What a nanobody needs to grip the helical face of an archaeal DUF86 domain protein

The residue to look at first on this target is a phenylalanine that sits exposed on a helix, where water would normally favor something polar. Greasy neighbors from the same helix and a nearby one surround it, and charged residues ring the patch. A binder here has to cover the grease and also satisfy the charges. The target is a DUF86 domain-containing protein from a Thermoprotei archaeon, and the binder is a nanobody, a single antibody domain with three variable loops (CDR1, CDR2 and CDR3).

Target sequence: MGVLTSLAGSVEENVKGLEKLLETRGVEGVFTDFIAYNAALHMLQTCVQALIDMAFRVLSSLGEKPPDSYGEAAEALFRLGVLCRESRDKLKSMIGFRNILIHRYLELDHELLREILADKKFRDALKIAKEILEYAYQNGIDP

Starting nanobody: EVQLVESGGGLVQAGGSLRLSCVASGITDSIIDLAWYRQPPGNERDWVATIIWGRLFYADSVKGRFTVSRDNAKNTLYLQMNSLEPEDTATYYCWDNIEGIWGQGTLVTVSS

Predicted structure:
């Protein structure tokens, strides 16, 4: 199993964990339990980090210079045809969410997490991972 | 090479209004997710408002008085500040959520 496939598996595993958490507790139930709340944040952060790692792996395999930022990595994937525009925008938004969590007010963190869970924005991570993996497969970027 | 330039700061009387602009350059034509922060004199930088995912989020201290809007064609984020109070005196900064970069700031002074 190659590195990209392993990272995509991590995304899938954490998205499934978020789906199960929502099925068991509902959106509001996550906020009433310290363990559930932190599990949701961890699974989301793990998804975003796995996508970033996939991006850097593909760019490195293509001989691209390391991007100066995570946002530039998403842009490079779009420029090179790895991601469609919608997926580029969604990946950038996930990166933005991650950056906000690092330096944040708890009030904002709660509102953002609620929005992600209520709209199931975390499912976009699967689509992005699939696009990256399919590109790698079709272009000889294998483990 | 994203750059953020704030403008529109100045001196205003309590109860007055002011509109700040943040012009982002060096960005492709994708949607910009930006935020406003402010730093009162001698204090830490505080969160004011954020636009992300096309949704608007406001700190409790400014809800109902401040409004964020953006013009994607001009790569500009606006902060409309109404019913200003002396406690709103601060240097206001634009922040790019995605790139994690700050503008240079624009000073707002609200006199009593």
């Amino acid at each position: 199993m190659g590195v990209l496939t392993s990272l995509a598996g991590s995304v899938e595993e954490n998205v499934k964990g978020l789906e199960k958490l929502l099925e068991t507790r509902g959106v509001e139930g996550v906020f009433t339990d310290f363990i559930a709340y932190n599990a949701a944040l961890h699974m989301l952060q793990t998804c975003v980090q796995a996508l970033i790692d996939m991006a850097f792996r593909v760019l490195s395999s293509l001989g691209e210079k390391p991007p100066d930022s995570y946002g530039e990595a998403a842009e490079a994937l779009f420029r090179l045809g790895v991601l469609c525009r919608e997926s580029r925008d969604k990946l950038k938004s996930m990166i933005g969410f991650r950056n906000i969590l690092i330096h944040r007010y708890l009030e904002l963190d709660h509102e953002l997490l609620r929005e992600i869970l209520a709209d199931k924005k975390f499912r976009d991570a699967l689509k992005i991972a699939k696009e990256i993996l399919e590109y790698a497969y079709q272009n000889g970027i294998d483990p | 090479e994203v750059q953020l330039v704030e403008s529109g700061g100045g001196l205003v009387q309590a109860g007055g209004s002011l509109r700040l602009s943040c012009v982002a350059s060096g960005i492709t034509d994708s949607i910009i997710d930006l935020a406003w922060y402010r730093q009162p004199p001698g204090n830490e930088r505080d969160w004011v408002a954020t636009i992300i995912w096309g949704r608007l989020f406001y700190a409790d201290s400014v809800k109902g008085r401040f409004t964020v809007s953006r013009d994607n064609a001009k790569n500009t984020l606006y902060l409309q500040m109404n019913s200003l109070e002396p406690e709103d005196t601060a240097t206001y900064y634009c922040w790019d959520n995605i790139e994690g970069i700050w503008g240079q700031g624009t000073l707002v002074t609200v006199s009593s």

All the structures and all the verdicts on binding below are computed; none of them was measured at the bench. Residues are numbered straight along each chain, so the nanobody numbers are not Kabat numbers.

The phenylalanine is Phe97. In the starting model, the binder's Trp53 (CDR2) covers it along with the target's Leu112 and Ile116. Around that center, the binder's Asp29 pairs with the target's Arg85, its Asp33 hydrogen-bonds to Ser93, and its Arg55 pairs with Glu115. The binder's CDR3 runs past the target's Lys92 and Asn99. Each design below changes the baseline, meaning the best design so far.

The first mutation is I98W, in CDR3. Ile98 packs against the target's Lys92, and its backbone hydrogen-bonds to Asn99. If I98W is made, binding to the target is likely to be poorer, so the baseline stays. Trp98 keeps both of those contacts, but the binder's Trp53 loses Phe97 and its Phe57 loses Leu108. A plausible reading is that the large indole is hard to fit here without disturbing its neighbors.

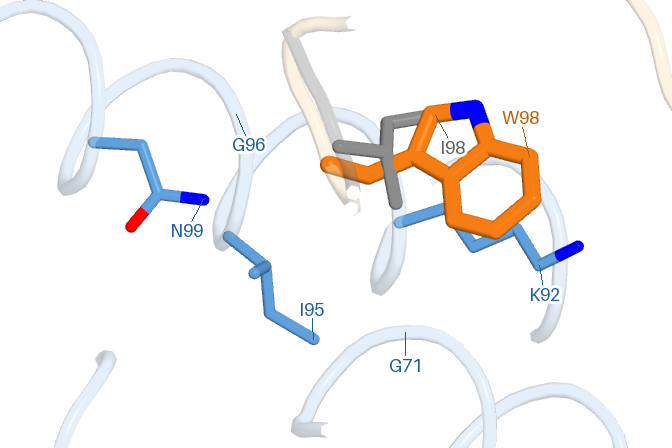
Close-up of I98W, with the old side chain in gray, the new one in orange and the target's Gly71, Lys92, Ile95, Gly96 and Asn99 in blue. Each close-up shows one of several predicted models, with close polar atoms joined by dashes; the text goes by what most predictions agree on, which may be fewer bonds.

The next design, D33N+W53Q, changes two loops at once. Asp33 in CDR1 hydrogen-bonds to the target's Ser93, while Trp53 in CDR2 lies over Ser93, Phe97, Leu112, Glu115, Ile116 and Lys121. The double variant is thought to leave this binder far less able to bind the target, and it is dropped. The model finds no dependable placement for it, so there are no new contacts to read. Losing a large aromatic over a greasy patch probably hurts, but this design can't divide the blame between the two mutations.

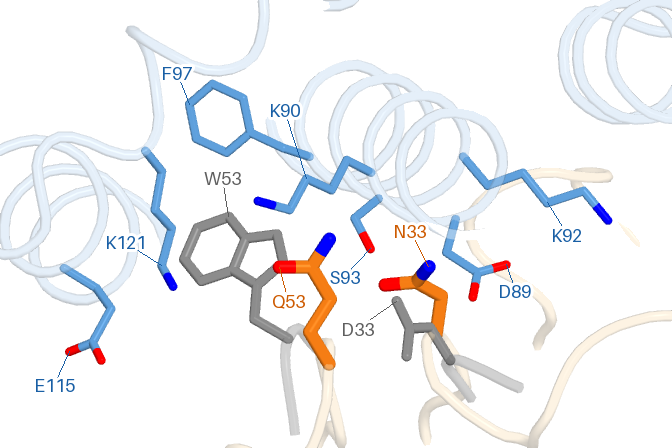
D33N+W53Q laid onto the earlier design's pose, near the target's Asp89, Lys90, Lys92, Ser93, Phe97, Glu115 and Lys121.

Now I52V, also in CDR2. Ile52 only grazes the target's Ser93, Gly96, Phe97, Ile100 and Leu112. Binding is predicted to be about the same with the mutation, and the baseline is kept. Val52 packs on Gly96 and Ile100, and the binder shifts a little on the target. Its Tyr37 gains hydrogen bonds to Arg104 and Glu107, while Trp47 gives up Tyr105 and Leu108. Those gains and losses may roughly cancel.

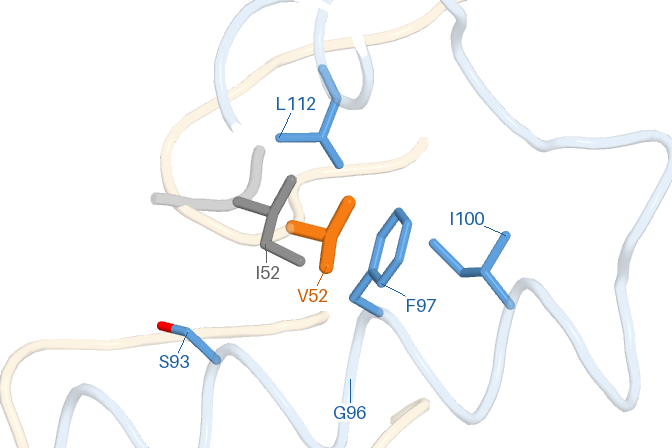
Close-up of I52V beside the target's Ser93, Gly96, Phe97, Ile100 and Leu112.

E99T goes back to CDR3, where Glu99 hydrogen-bonds to the target's Ser69. Under E99T, the interface with the target is expected to become weaker, and the baseline stands. Thr99 is shorter and makes only marginal contact with Ser69. New packing by the binder's Trp47, Trp95 and Asn97 doesn't appear to make up for it. The lost hydrogen bond is the likeliest cause.

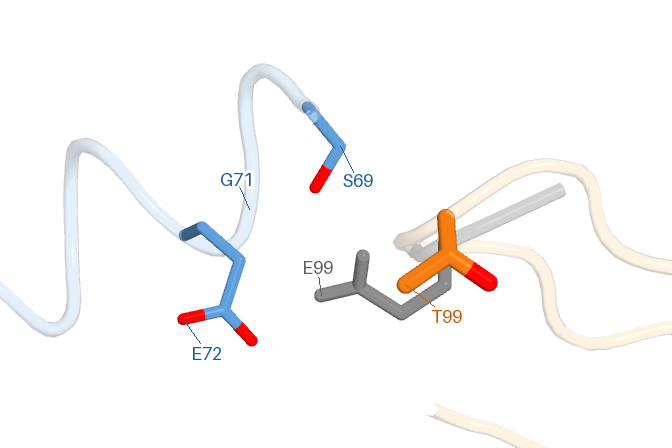
Close-up of E99T with the target's Ser69, Gly71 and Glu72.

I98V returns to the position tried first, where Ile98 touches Lys92 and its backbone bonds to Asn99. If I98V is made, binding to the target is likely to be better, so this becomes the new baseline. Val98 keeps both contacts. Elsewhere, the binder's Trp95 now packs on Ile100, its Asn97 on Gly96 and its Trp47 on Glu107, although Phe57 loses Leu108. Taking one carbon off the side chain may let the loop sit closer.

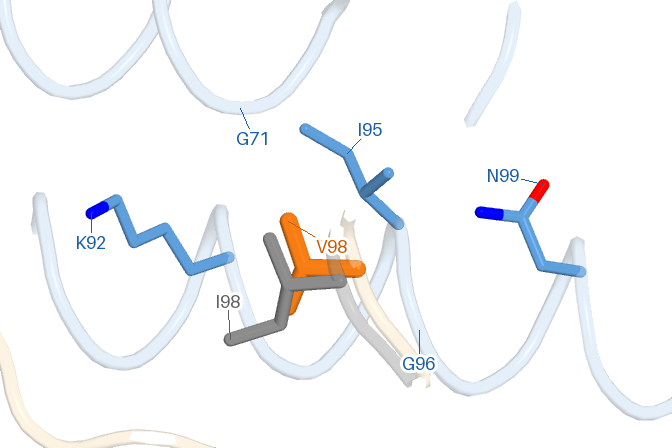
Close-up of I98V with the target's Gly71, Lys92, Ile95, Gly96 and Asn99.

E99L+G100A changes two neighbors in CDR3. Glu99 holds its hydrogen bond to the target's Ser69, and Gly100 just brushes Asn99. The pair is thought to leave this binder less able to bind the target, and it isn't carried forward. Leu99 packs on Gly71 instead of bonding to Ser69, Ala100 still only brushes Asn99, and the binder's Trp95 comes away from Asn99 and Ile100. Swapping a polar contact for a greasy one looks unhelpful at 99, though the two mutations weren't separated.

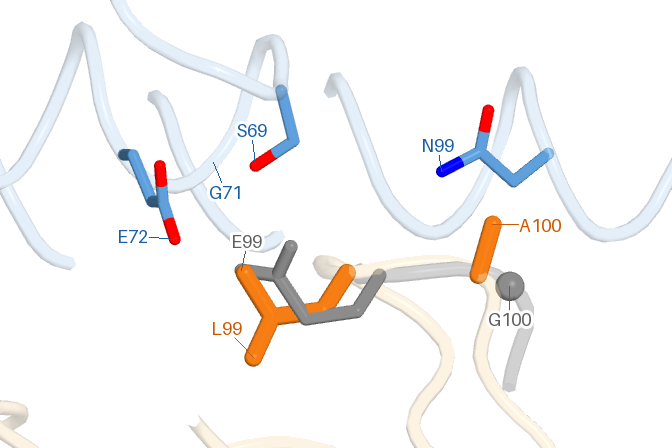
Close-up of E99L+G100A with the target's Ser69, Gly71, Glu72 and Asn99.

V98M puts a longer, more flexible side chain at 98, in place of the valine that packs on Lys92. Binding is predicted to be strongly diminished by it, so valine stays. Met98 actually touches more of the target, adding Gly71 and Ile95 to Lys92, and the backbone bond to Asn99 survives. But the binder's Trp95 loses both Asn99 and Ile100. As with tryptophan, the added reach may come at the neighbors' expense.

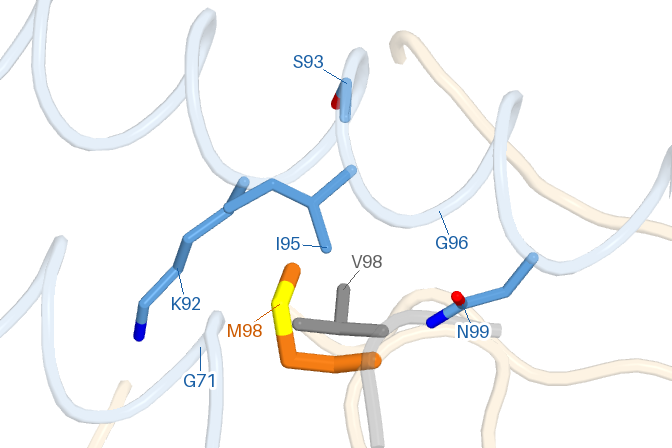
Close-up of V98M with the target's Gly71, Lys92, Ser93, Ile95, Gly96 and Asn99.

I31S is in CDR1, where Ile31 makes only slight contact with the target's Asp89. Under I31S, the interface with the target should become neither stronger nor weaker, and the baseline is unchanged. Ser31 has no lasting contact with the target at all. That fits the result, since there was little contact to lose.

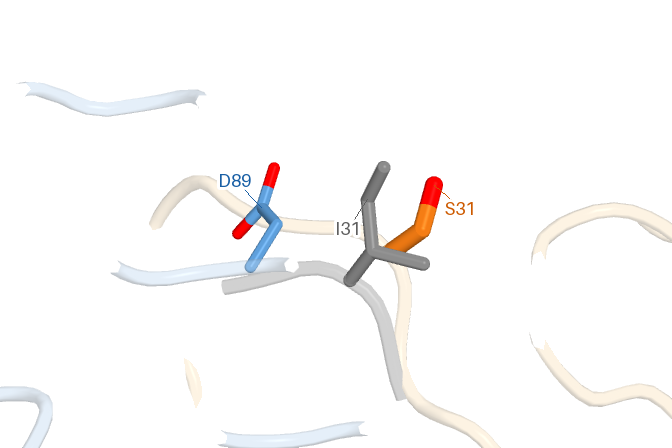
Close-up of I31S near the target's Asp89.

W53F+N97L pairs a CDR2 mutation with a CDR3 one. Trp53 covers Ser93, Phe97, Leu112, Glu115, Ile116 and Lys121 on the target. Asn97 packs on Gly96 and Ile100, and its backbone bonds to Asn99. If both mutations are made, binding is likely to be better, and the pair joins the baseline. Phe53 still covers the greasy patch, trading Glu115 for Met94. Leu97 keeps Ile100 and the backbone bond. The binder's Phe57 regains Leu108, while Trp95 loses Asn99 and Ile100. A smaller aromatic may suit the patch better, but the credit belongs to the pair.

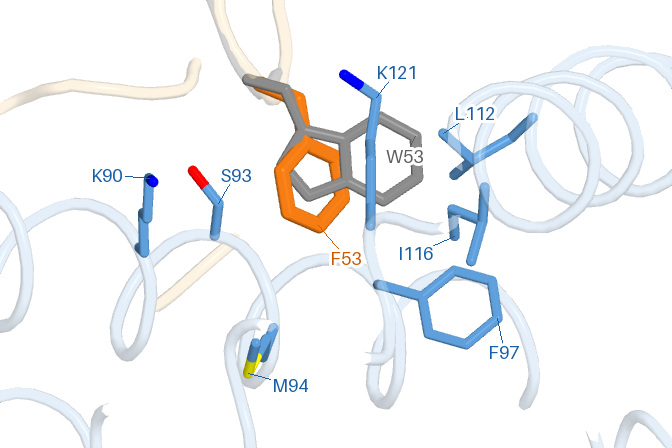
Close-up of W53F, from the W53F+N97L design, with the target's Lys90, Ser93, Met94, Phe97, Leu112, Ile116 and Lys121.

S30D, in CDR1, starts from a serine that lightly touches the target's Arg88, Asp89 and Lys92. The variant is thought to leave this binder just as able to bind the target, so the baseline stays. This happens even though Asp30 forms a salt bridge with Arg85. The binder's Asp29 already serves that arginine, so a second acid may add little.

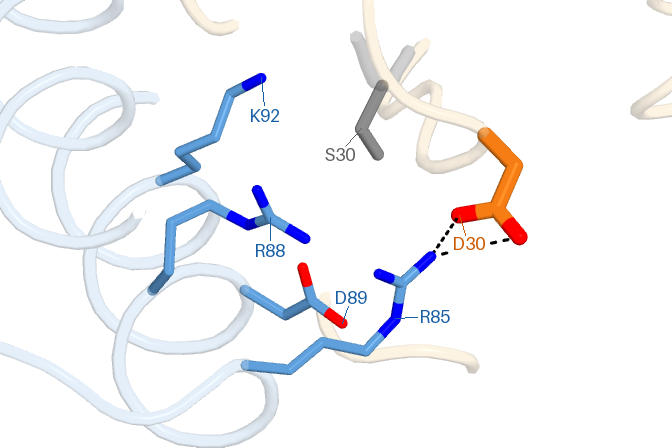
Close-up of S30D with the target's Arg85, Arg88, Asp89 and Lys92.

G100E is in CDR3, where Gly100 now has no lasting contact with the target. Binding to the target is predicted to be enhanced by it, and Glu100 enters the baseline. The new side chain packs on Asn99 and hydrogen-bonds to His103, and the binder's Ser30 also settles against Arg88. The simplest explanation is that a polar, acidic side chain gives His103 a partner it lacked.

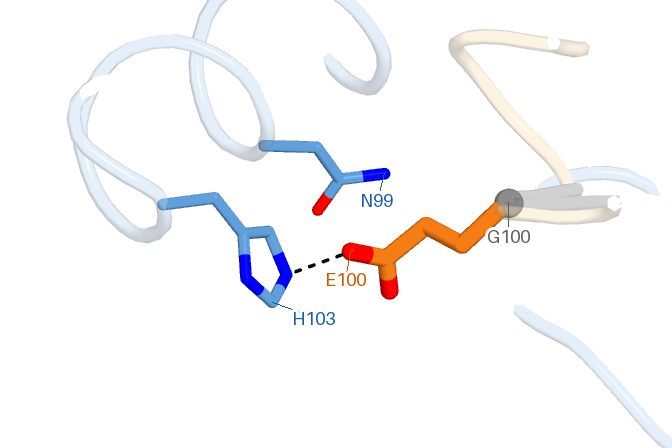
Close-up of G100E with the target's Asn99 and His103.

I31D tests the CDR1 edge again, with Ile31 still only skimming the target's Asp89. Under I31D, the interface is expected to be neither stronger nor weaker, and the mutation isn't kept. Asp31 skims the same Asp89. Two acids near each other might be expected to repel, but contact this slight seems to matter little either way.

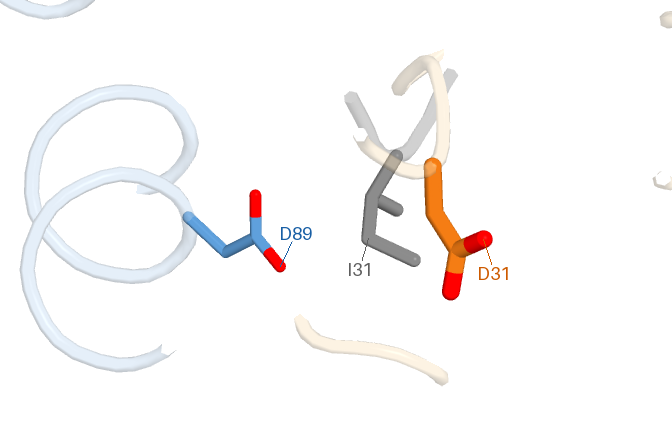
Close-up of I31D near the target's Asp89.

F53H replaces the phenylalanine that packs on the target's Ser93, Met94, Phe97, Leu112 and Ile116. If F53H is made, binding to the target is likely to be much poorer, so Phe53 stays. His53 touches only Ser93, by packing and a hydrogen bond. The binder's Trp47 and Thr50 also lose Leu108, and its Ile52 loses Gly96. Histidine is aromatic but polar, which probably suits this greasy patch badly.

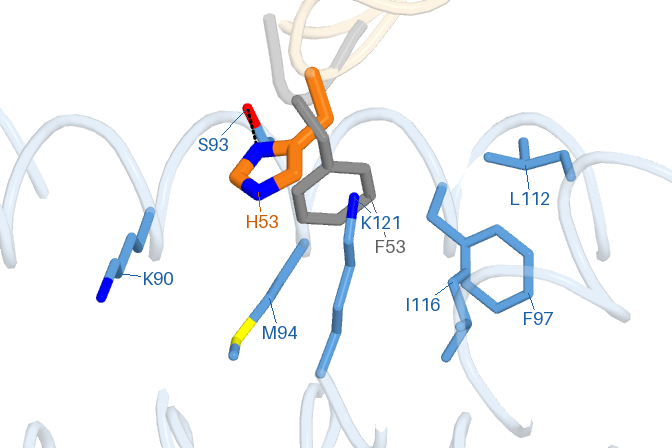
Close-up of F53H with the target's Lys90, Ser93, Met94, Phe97, Leu112, Ile116 and Lys121.

T28S+F53S combines a CDR1 mutation with another at 53. Thr28 barely reaches the target's Glu75, while Phe53 covers the greasy patch as before. The double variant is thought to leave this binder less able to bind the target, and it is set aside. Ser28 gains a hydrogen bond to Glu75, and Ser53 makes one to Ser93, but the packing on Met94, Phe97, Leu112 and Ile116 is gone. That loss is the likely reason, though the mutations came together.

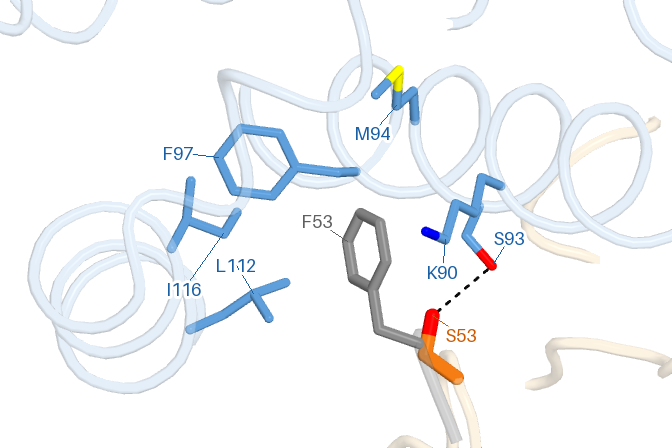
Close-up of F53S, from the T28S+F53S design, with the target's Lys90, Ser93, Met94, Phe97, Leu112 and Ile116.

D33G takes away the whole side chain that hydrogen-bonds to the target's Ser93. Binding is predicted to be greatly diminished by it, so Asp33 stays. Gly33 has no lasting contact with the target. The neighboring Ile32 of the binder moves onto Lys92 and Ser93, but that doesn't appear to compensate. The missing hydrogen bond is a reasonable suspect, and glycine may also loosen the loop.

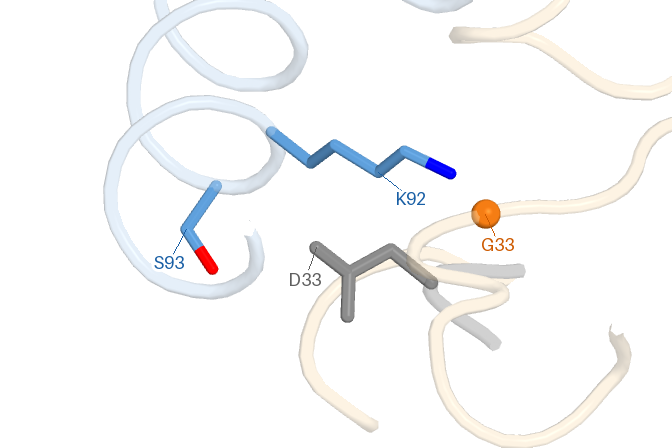
Close-up of D33G with the target's Lys92 and Ser93.

F53L+R55Q makes two changes in CDR2. Phe53 sits on the greasy patch, and Arg55 packs against the target's Glu115 and forms a salt bridge with it. Under F53L+R55Q, the interface with the target is expected to become weaker, and the baseline holds. Leu53 keeps only Ser93 and Ile116, and Gln55 still packs on Glu115 but has no charge to pair with it. Either loss could account for the result.

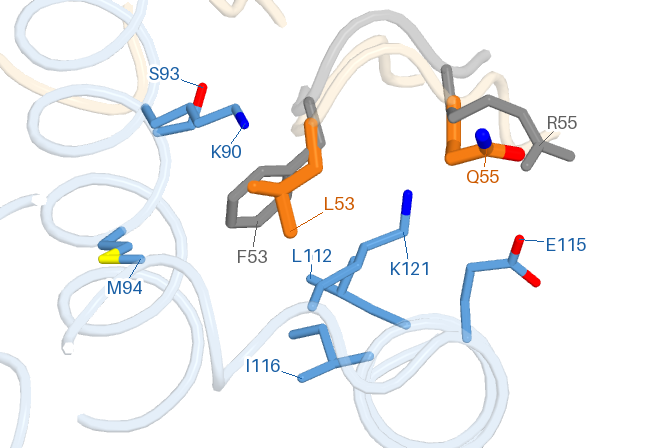
Close-up of F53L+R55Q with the target's Lys90, Ser93, Met94, Leu112, Glu115, Ile116 and Lys121.

I52V comes up again, this time on the improved baseline, where Ile52 packs firmly on the target's Gly96, Phe97 and Leu112. If it is made now, binding is likely to be poorer, so isoleucine stays. Val52 reaches Leu112 and Ser93 but misses Gly96 and Phe97. The smaller side chain seems to cost more now that isoleucine has real contacts to lose.

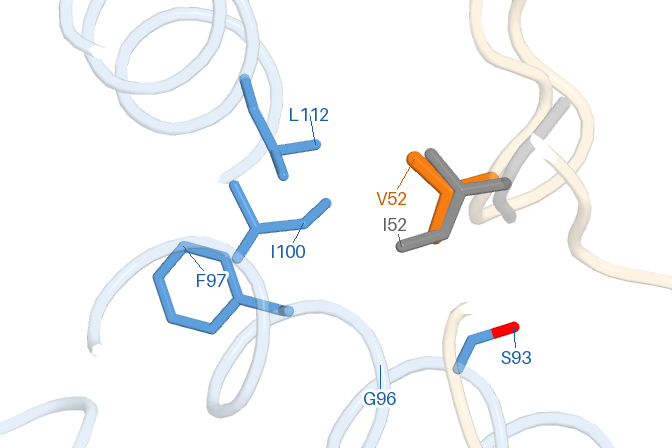
Close-up of I52V on the later baseline, with the target's Ser93, Gly96, Phe97, Ile100 and Leu112.

I52H puts a polar ring in place of that same isoleucine and its contacts with Gly96, Phe97 and Leu112. The variant is thought to leave this binder far less able to bind the target, and it is rejected. The model places the nanobody differently, with His52 packing on the target's Phe56 and Tyr70, outside the original site. Polarity in a greasy spot may undermine the original placement.

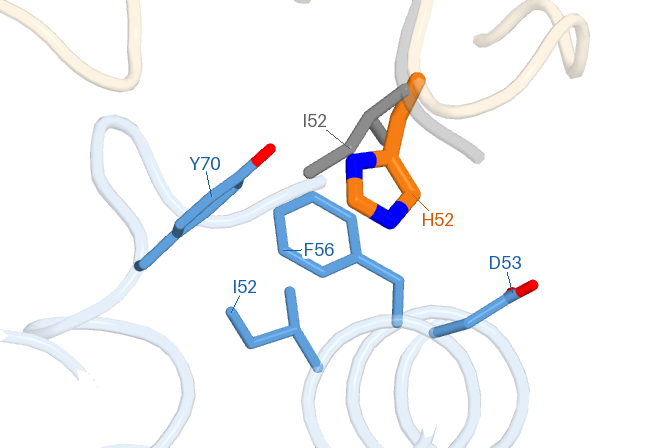
I52H in its new pose with the old binder laid over it, showing the target's Ile52, Asp53, Phe56 and Tyr70.

The best design therefore carries I98V, W53F, N97L and G100E, and it is predicted to bind far better than the starting nanobody.

Final design: EVQLVESGGGLVQAGGSLRLSCVASGITDSIIDLAWYRQPPGNERDWVATIIFGRLFYADSVKGRFTVSRDNAKNTLYLQMNSLEPEDTATYYCWDLVEEIWGQGTLVTVSS

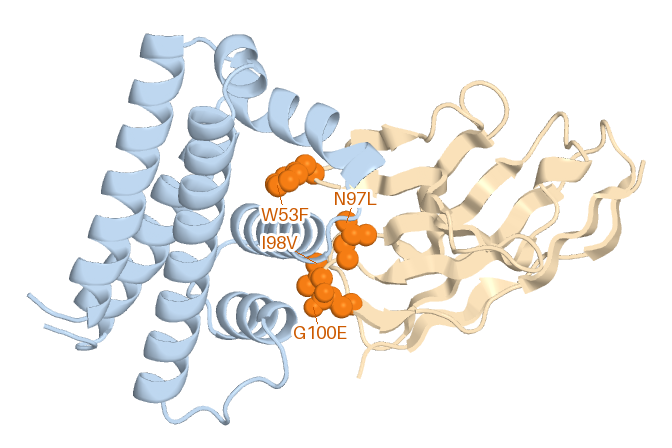
The whole final complex, with the target in pale blue, the binder in pale orange and the side chains that differ from the start as orange spheres.

What the predictions favor at this site is a greasy center with well-placed polar contacts around it. At binder position 53, the target's Met94, Phe97, Leu112 and Ile116 call for a large, nonpolar aromatic. Phenylalanine is in the best design, histidine fares much worse, and serine, leucine and glutamine all appear in losing pairs. Position 52 favors isoleucine: valine is neutral at first and worse later, and histidine is much worse.

In CDR3, position 98 favors a compact, branched side chain. Valine beats isoleucine, while tryptophan and methionine do worse despite keeping their local contacts, so counting contacts at one residue can mislead. Leucine at 97 is acceptable alongside Phe53, but its own share is unknown. Position 99 favors glutamate, which reaches the target's Ser69, and position 100 favors glutamate for His103.

In CDR1, keep Asp33 for the target's Ser93, since removing its side chain is predicted to be very costly. Arg55 in CDR2 matches the target's Glu115, and keeping it is sensible, though it was never tested alone. Asp29, paired with Arg85 and Arg88 in the final model, was never changed, so its value is only inferred. Positions 30 and 31 tolerate the changes tried, and effort there is expected to return little. Above all, avoid polar side chains over the Phe97 patch, and avoid longer or bulkier ones at 98.